# Reading a nanobody interface on a bacterial DUF4440 protein

The starting design was a 119-residue nanobody directed at a bacterial DUF4440 domain-containing protein. Modelling found no convincing way to seat it on the target.

Target sequence: MANAAELHRQMLDAVLDRDFDKLRDLCHADYVYAGGDGVEQKGADAGVAVAETYSTAFPDLSFEIRSQYEFDGDVSVLELTARGTHEAELEGIPPTGRRVEVVVCNIIEIQDGKIYREREYFDGLSLMQQLGVIEG

Starting nanobody: QVKLQESGGGLVQPGESLTLSCAVSVRISNFVAVGWYRQAPGKQREMVASIYGKALTIYLDSVKGRFTVSRDNTKNTVKLQMNSLKPEDTAIYYCNAAELRGGEVIDYWGQGTQVTVSS

This is the structural model for those sequences.
Amino acid sequence: MANAAELHRQMLDAVLDRDFDKLRDLCHADYVYAGGDGVEQKGADAGVAVAETYSTAFPDLSFEIRSQYEFDGDVSVLELTARGTHEAELEGIPPTGRRVEVVVCNIIEIQDGKIYREREYFDGLSLMQQLGVIEG
Amino acid sequence: QVKLQESGGGLVQPGESLTLSCAVSVRISNFVAVGWYRQAPGKQREMVASIYGKALTIYLDSVKGRFTVSRDNTKNTVKLQMNSLKPEDTAIYYCNAAELRGGEVIDYWGQGTQVTVSS
């Protein structure tokens, strides 16, 4: 049976492959996603929408795993560096053509062999500075 | 053609509140950023609170929890609610909007409104 660390790696691979059917299959029926604002978004389609947005905005998206921690097979924490070139609209920002490098903390919790909760944190100010939107 | 007009500044006592408003002459949904900067005498202009893209809001550390930036796309206004004002908040406050045009960020500025907090 796949543990949380293995499921976390499968999730990253599915994002990079834009395999949204696989992403849905990994999600528990009651899956919840929350970003840095702490606002919960319910349903596997919420997680797919986030993955689709970023993989579309950064077609060359890549992940470098910095650290991974697993607890009791049920929780995985990934620290990773996400890299890509901004080539489509992201959160109301038109494509800038700029390359970004962002350190991300991603946390999943497993229930019934599926991803039940996902939380993701990164420095939004750093991202906007790298996109060139902030430096006025 | 882009015009930014601030209002709501004034003289207040420490601990009081003010609301700044900025009327924008075009649709504010077209800007990649809208927000507020301030400049105290002898200091450089600094970002106070800004909204980037659809919803990313960033605040100067010293105003977090006291100030709230918001926008109303229907009325084309950007507001700054300033609570628990301190003498160090004394400055000219400028409305800012940033447009992405041809890959370059173009900033627009209002003329500024004075906020003075008694010492």

Residues are numbered sequentially along each chain, not by an antibody scheme. All structures and outcomes here came from computer predictions of the interface, not from measurements. Each candidate was built on and compared with the baseline, the best design up to that point.

1. G53A+L56Y, both in the nanobody's CDR2 loop, was predicted to bind more weakly than the start. The mutations added a methyl group and a phenol ring, but neither design had a reliable pose, so contacts could not explain the difference.

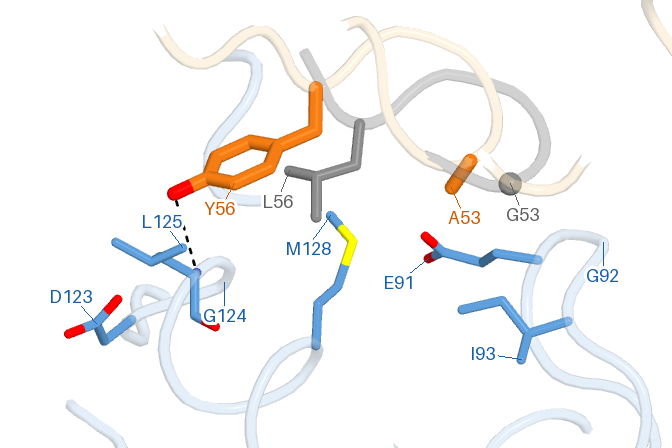
G53A+L56Y near target Glu91, Ile93, Leu125 and Met128, with old side chains in gray, new ones in orange and target residues in blue. Only one of the repeated predictions is pictured each time, with dashes for its possible hydrogen bonds; the text counts only contacts that most of the models share.

2. With G103R in CDR3, predicted binding was reduced. A long, positive side chain replaced a flexible glycine, yet the placement remained uncertain and offered no structural explanation. The start remained the baseline.

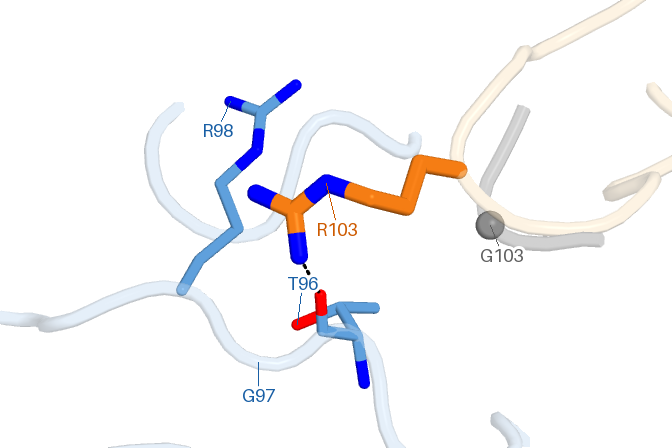
G103R with target Thr96, Gly97 and Arg98.

3. L56F was predicted to strengthen binding greatly. The nanobody now had a defined position, with its Phe56 against target Gly124, Leu125, Met128 and Ile134. The broad ring probably covered this nonpolar patch better than leucine could. Tyrosine had offered a similar ring, but its hydroxyl and the accompanying G53A were both possible liabilities. L56F entered the baseline.

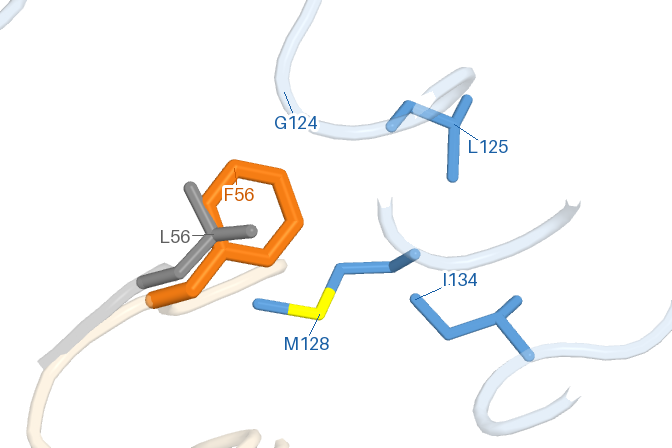
L56F with target Gly124, Leu125, Met128 and Ile134.

4. Y52R+I58V+L100S made predicted binding much weaker. In the baseline, the nanobody's Tyr52 lay against target Val133 and Ile134, its Ile58 grazed Leu125 and Ile134, and its Leu100 brushed Pro94 and Thr96. The candidate had no dependable pose. Bringing charge to a greasy surface while shrinking nearby side chains plausibly undermined the fit, though the effects could not be separated.

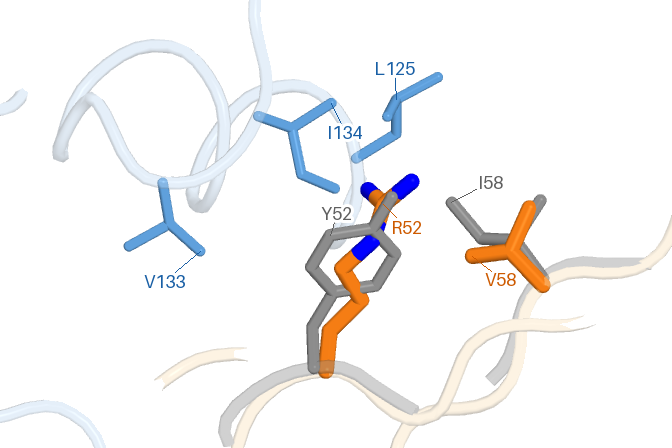
Y52R and I58V, laid onto the earlier design's pose, with target Leu125, Val133 and Ile134.

5. F56H+I58Y was predicted to bind far more weakly. Both nanobody positions had faced target Leu125 and Ile134, and the model could no longer place the binder with confidence. Histidine is more polar than phenylalanine, and tyrosine is bulkier and more polar than isoleucine, so either may have suited the patch poorly.

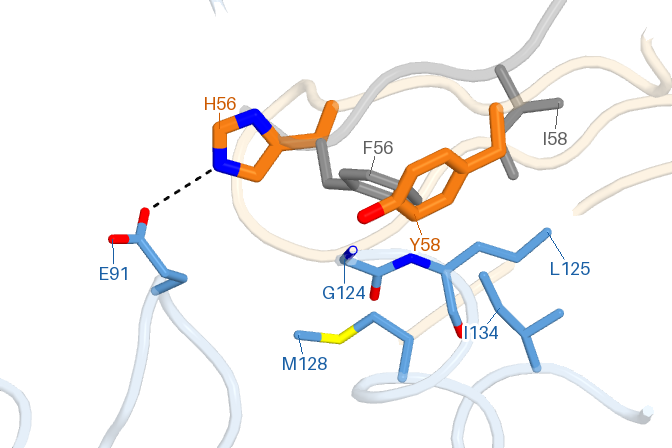
F56H+I58Y with target Gly124, Leu125, Met128 and Ile134.

6. For Y52E+K54T+F56N, predicted binding was sharply reduced. The nanobody's Lys54 had rested against target Glu91, with a hydrogen bond between their backbones, while its Tyr52 and Phe56 covered nonpolar residues. No settled pose survived. The likely costs were polar groups facing a hydrophobic surface and the removal of a positive charge beside a glutamate.

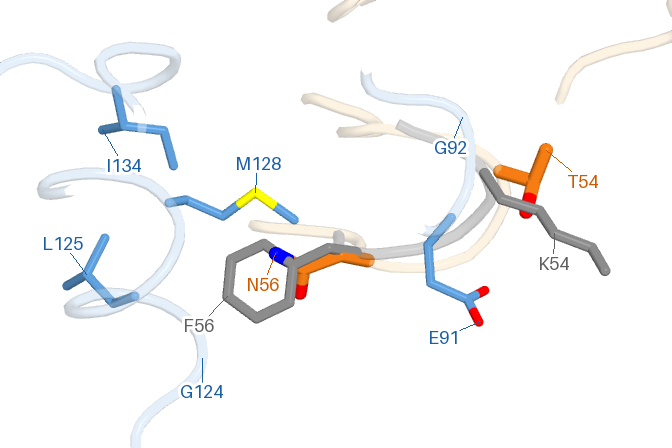
F56N and K54T, laid onto the earlier design's pose, with target Glu91, Leu125, Met128 and Ile134.

7. Y52V+K54R+D107N was predicted to bind much more tightly. The pose shifted, and the nanobody's smaller Val52 reached target Ile93 and Met128 as well as Val133 and Ile134. Its Arg54 kept the backbone hydrogen bond to Glu91 and added salt bridges to Glu89 and Glu91. In CDR3, Asn107 lightly met target Glu135, where aspartate had made no steady contact and might have been repelled.

The shift also let framework Tyr37 hydrogen-bond to the backbone of Glu135 and framework Arg45 pair with its charge. The nanobody's Phe56 left Gly124, Leu125 and Ile134 to lie against Leu90, Glu91, Ile93 and Met128. No mutation could be credited alone, and all three joined the baseline.

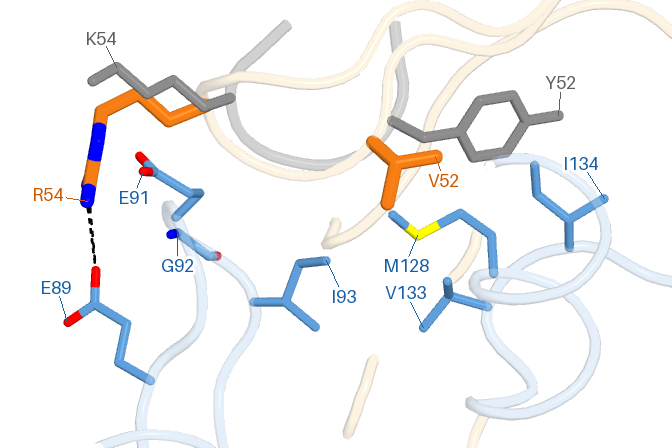
Y52V and K54R with target Glu89, Glu91, Ile93, Met128, Val133 and Ile134.

8. V52I+A55T+A98I was predicted to weaken binding. The nanobody's Ile52 kept valine's partners and its Ile98 pressed against target Val133 and Ile134, but its Thr55 held only a light contact with Glu91. Elsewhere, binder Arg45 lost its salt bridge, and Met47 and Ser50 lost contact with target Leu125 and Ile134, respectively. The extra bulk may have pushed that face of the nanobody away.

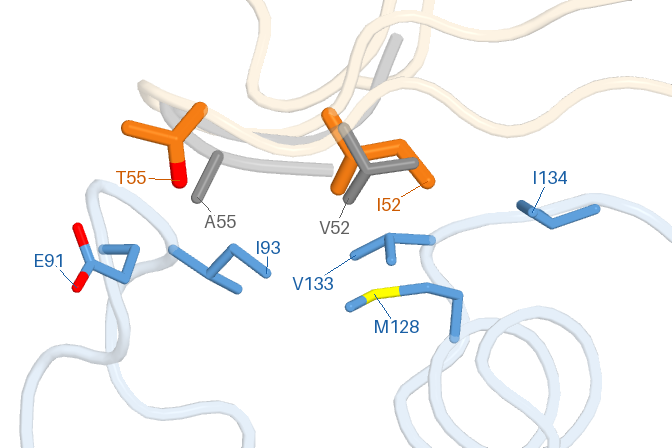
V52I and A55T with target Glu91, Ile93, Met128, Val133 and Ile134.

9. With S50V+G53W+F56V, predicted binding fell steeply. The nanobody's Ser50 had touched target Ile134, its Gly53 had skimmed the loop from Glu91 to Ile93, and its Phe56 had covered Ile93 and Met128. The candidate's placement was unresolved. Tryptophan may have been too large beside the loop, or valine too short at position 56.

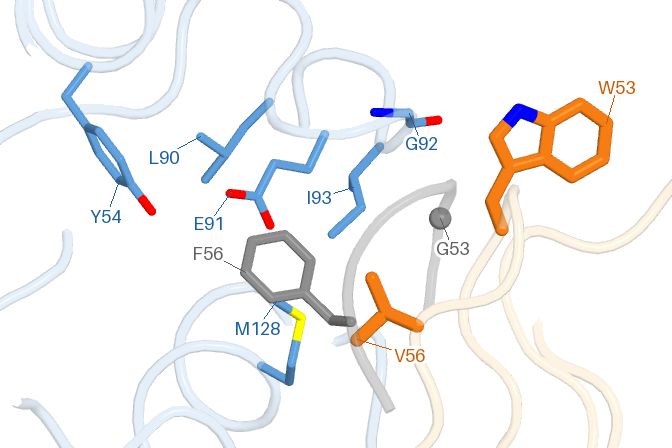
G53W and F56V with target Leu90, Glu91, Gly92, Ile93 and Met128.

10. G53V+I58M+L100W was predicted to bind far more weakly. The nanobody's Met58 kept isoleucine's partners, its Trp100 added target Pro95, and its Val53 pressed on Gly92. However, binder Arg54 lost its backbone hydrogen bond and packing with Glu91, and binder Val32 lost Ile93. A side chain at position 53 may have wedged the loops apart, although it was not tested alone.

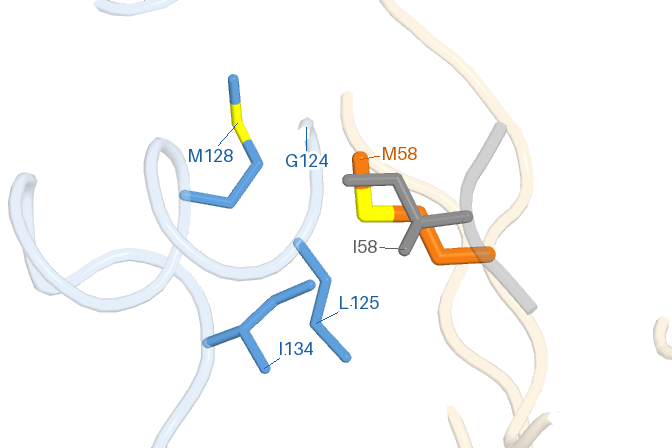
I58M with target Gly124, Leu125, Met128 and Ile134.

11. T57I+G103R improved predicted binding. The nanobody's Gly103 had only grazed target Thr96, whereas Arg103 lay along Thr96 and Gly97 and formed a salt bridge with Glu87. Binder position 57 made no steady contact before or after, and Ala55 eased away from target Glu91. G103R had been unfavorable in the starting design, so its effect may have depended on an established pose or on T57I. Both mutations were carried forward.

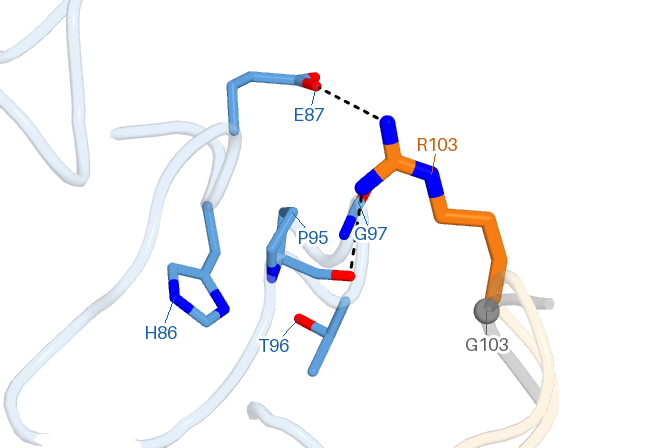
G103R with target His86, Glu87, Pro95, Thr96 and Gly97.

12. L100Q left predicted binding essentially unchanged. The nanobody's Leu100 had rested on target Pro94 and Thr96. Glutamine kept Pro94 and hydrogen-bonded to the backbone of Pro94 and Pro95, apparently trading nonpolar contact for polar bonds of similar worth. The baseline kept leucine.

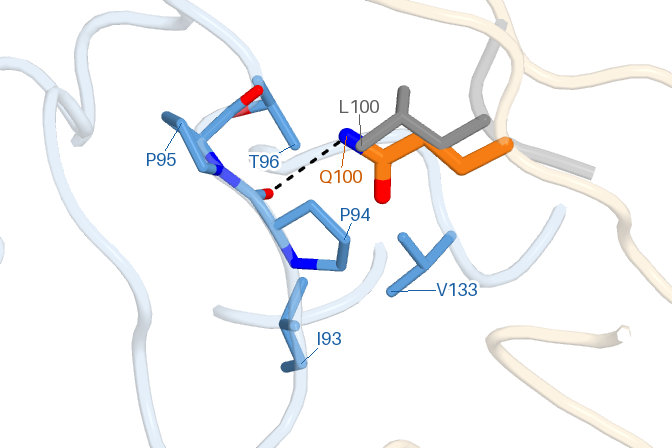
L100Q with target Pro94, Pro95 and Thr96.

13. V32A+F56L+R103D was predicted to weaken binding considerably. In CDR1, Ala32 lost target Ile93 and scarcely reached Val133. The nanobody's Leu56 retained only Met128, and its Asp103 gave up the salt bridge, carrying the same charge as Glu87. Binder Ala33 gained Val133 while Val52 lost it. Thinner hydrophobic coverage and charge repulsion could both have contributed.

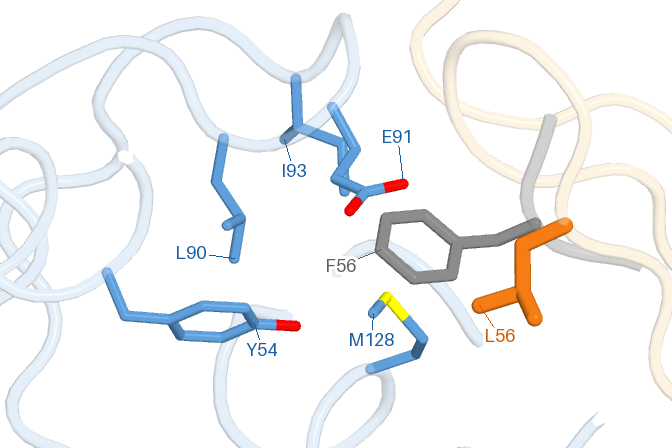
F56L with target Leu90, Glu91, Ile93 and Met128.

14. A55S+R103S was predicted to bind about as tightly as the baseline. The nanobody's Ser55 brushed target Glu91 as alanine had, while its Ser103 lacked the Glu87 salt bridge and only grazed Thr96 and Arg98. Unless A55S compensated, that bridge was dispensable, which cautioned against crediting it for candidate 11. Neither mutation was kept.

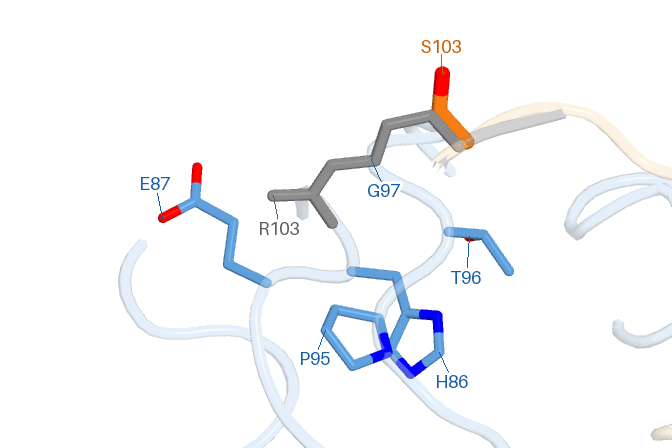
R103S with target Glu87, Thr96 and Gly97.

15. With F56I, predicted binding hardly changed. The nanobody's Ile56 kept target Glu91 and Met128 but no longer reached Ile93. In this pose a sizeable aliphatic side chain could evidently stand in for the ring. Phenylalanine stayed in the baseline.

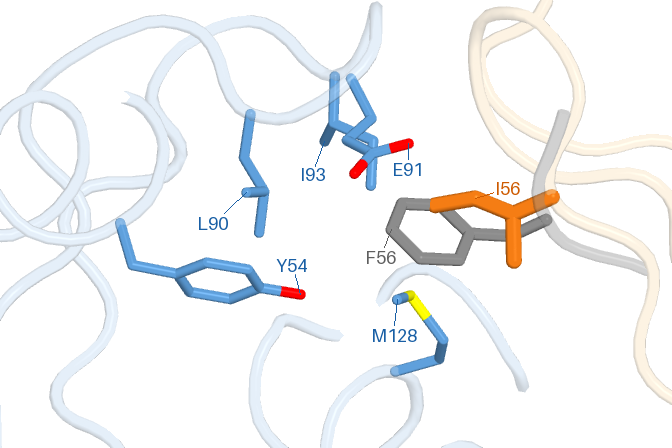
F56I with target Glu91, Ile93 and Met128.

16. G53N+V105F greatly reduced predicted binding. The nanobody's Phe105 extended valine's contact with target Gly132 to Thr96 and Val133, while its Asn53 only brushed Glu91 and Gly92. As in candidate 10, binder Arg54 lost its backbone hydrogen bond and Val32 lost Ile93. Phe56 also left Glu91. The repeated pattern suggested crowding at position 53, though Phe105 could have shared the blame.

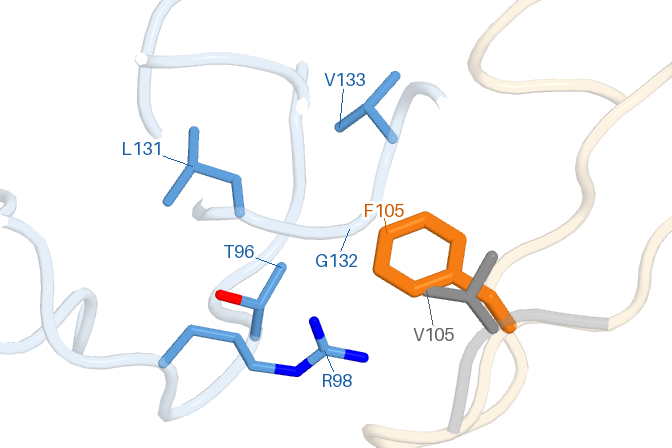
V105F with target Thr96, Gly132 and Val133.

17. V52T+R54Y+R103N was predicted to bind much more weakly. The nanobody's Thr52, similar in shape to valine but polar, lost target Ile93, as did its Phe56. Binder Tyr54 kept the backbone bond to Glu91 but offered only a hydrogen bond to Glu89 in place of the salt bridges. Asn103 lost the pairing with Glu87. Since serine had been tolerated there, positions 52 and 54 were the likelier causes.

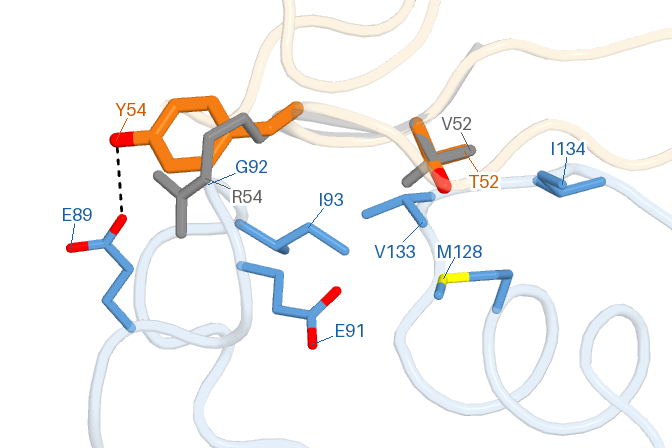
V52T and R54Y with target Glu89, Glu91, Ile93, Met128 and Val133.

The best design overall was candidate 11, carrying Y52V+K54R+L56F+T57I+G103R+D107N. It had a confidently modelled interface and was predicted to bind far more tightly than the start.

Final nanobody: QVKLQESGGGLVQPGESLTLSCAVSVRISNFVAVGWYRQAPGKQREMVASIVGRAFIIYLDSVKGRFTVSRDNTKNTVKLQMNSLKPEDTAIYYCNAAELRGREVINYWGQGTQVTVSS

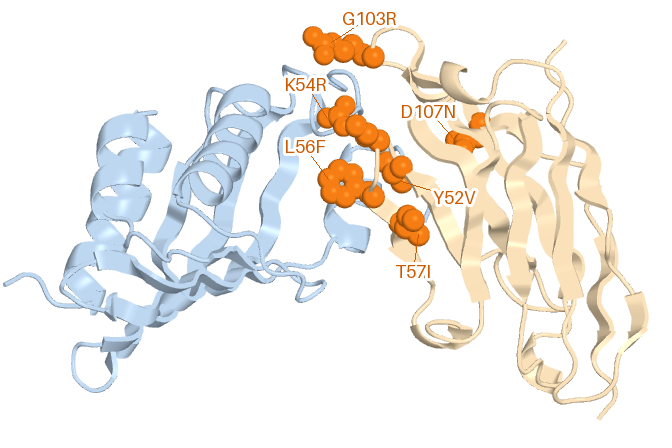
The whole final complex, with the target in pale blue, the nanobody in pale orange and side chains that differ from the start as orange spheres.

The predictions favored a binder that covered the target's hydrophobic patch of Ile93, Leu125, Met128, Val133 and Ile134 while complementing the glutamates around it. On the nanobody, that meant a compact valine at 52 and a sizeable hydrophobe at 56, either phenylalanine or isoleucine in the final pose, supported by Val32, Met47 and Ile58. Binder Arg54 met target Glu89 and Glu91, while framework Tyr37, Arg45 and Trp109 held Glu135. CDR3 was more permissive, accepting leucine or glutamine at 100 and arginine or serine at 103.

The predictions disfavored polar or charged residues at binder positions 52 and 56, negative charge near the target's glutamates, and replacement of Gly53, although these warnings all came from combined mutations. Added bulk was also a poor bargain when it gained local contacts while the backbone bond to Glu91 or the salt bridge to Glu135 was lost.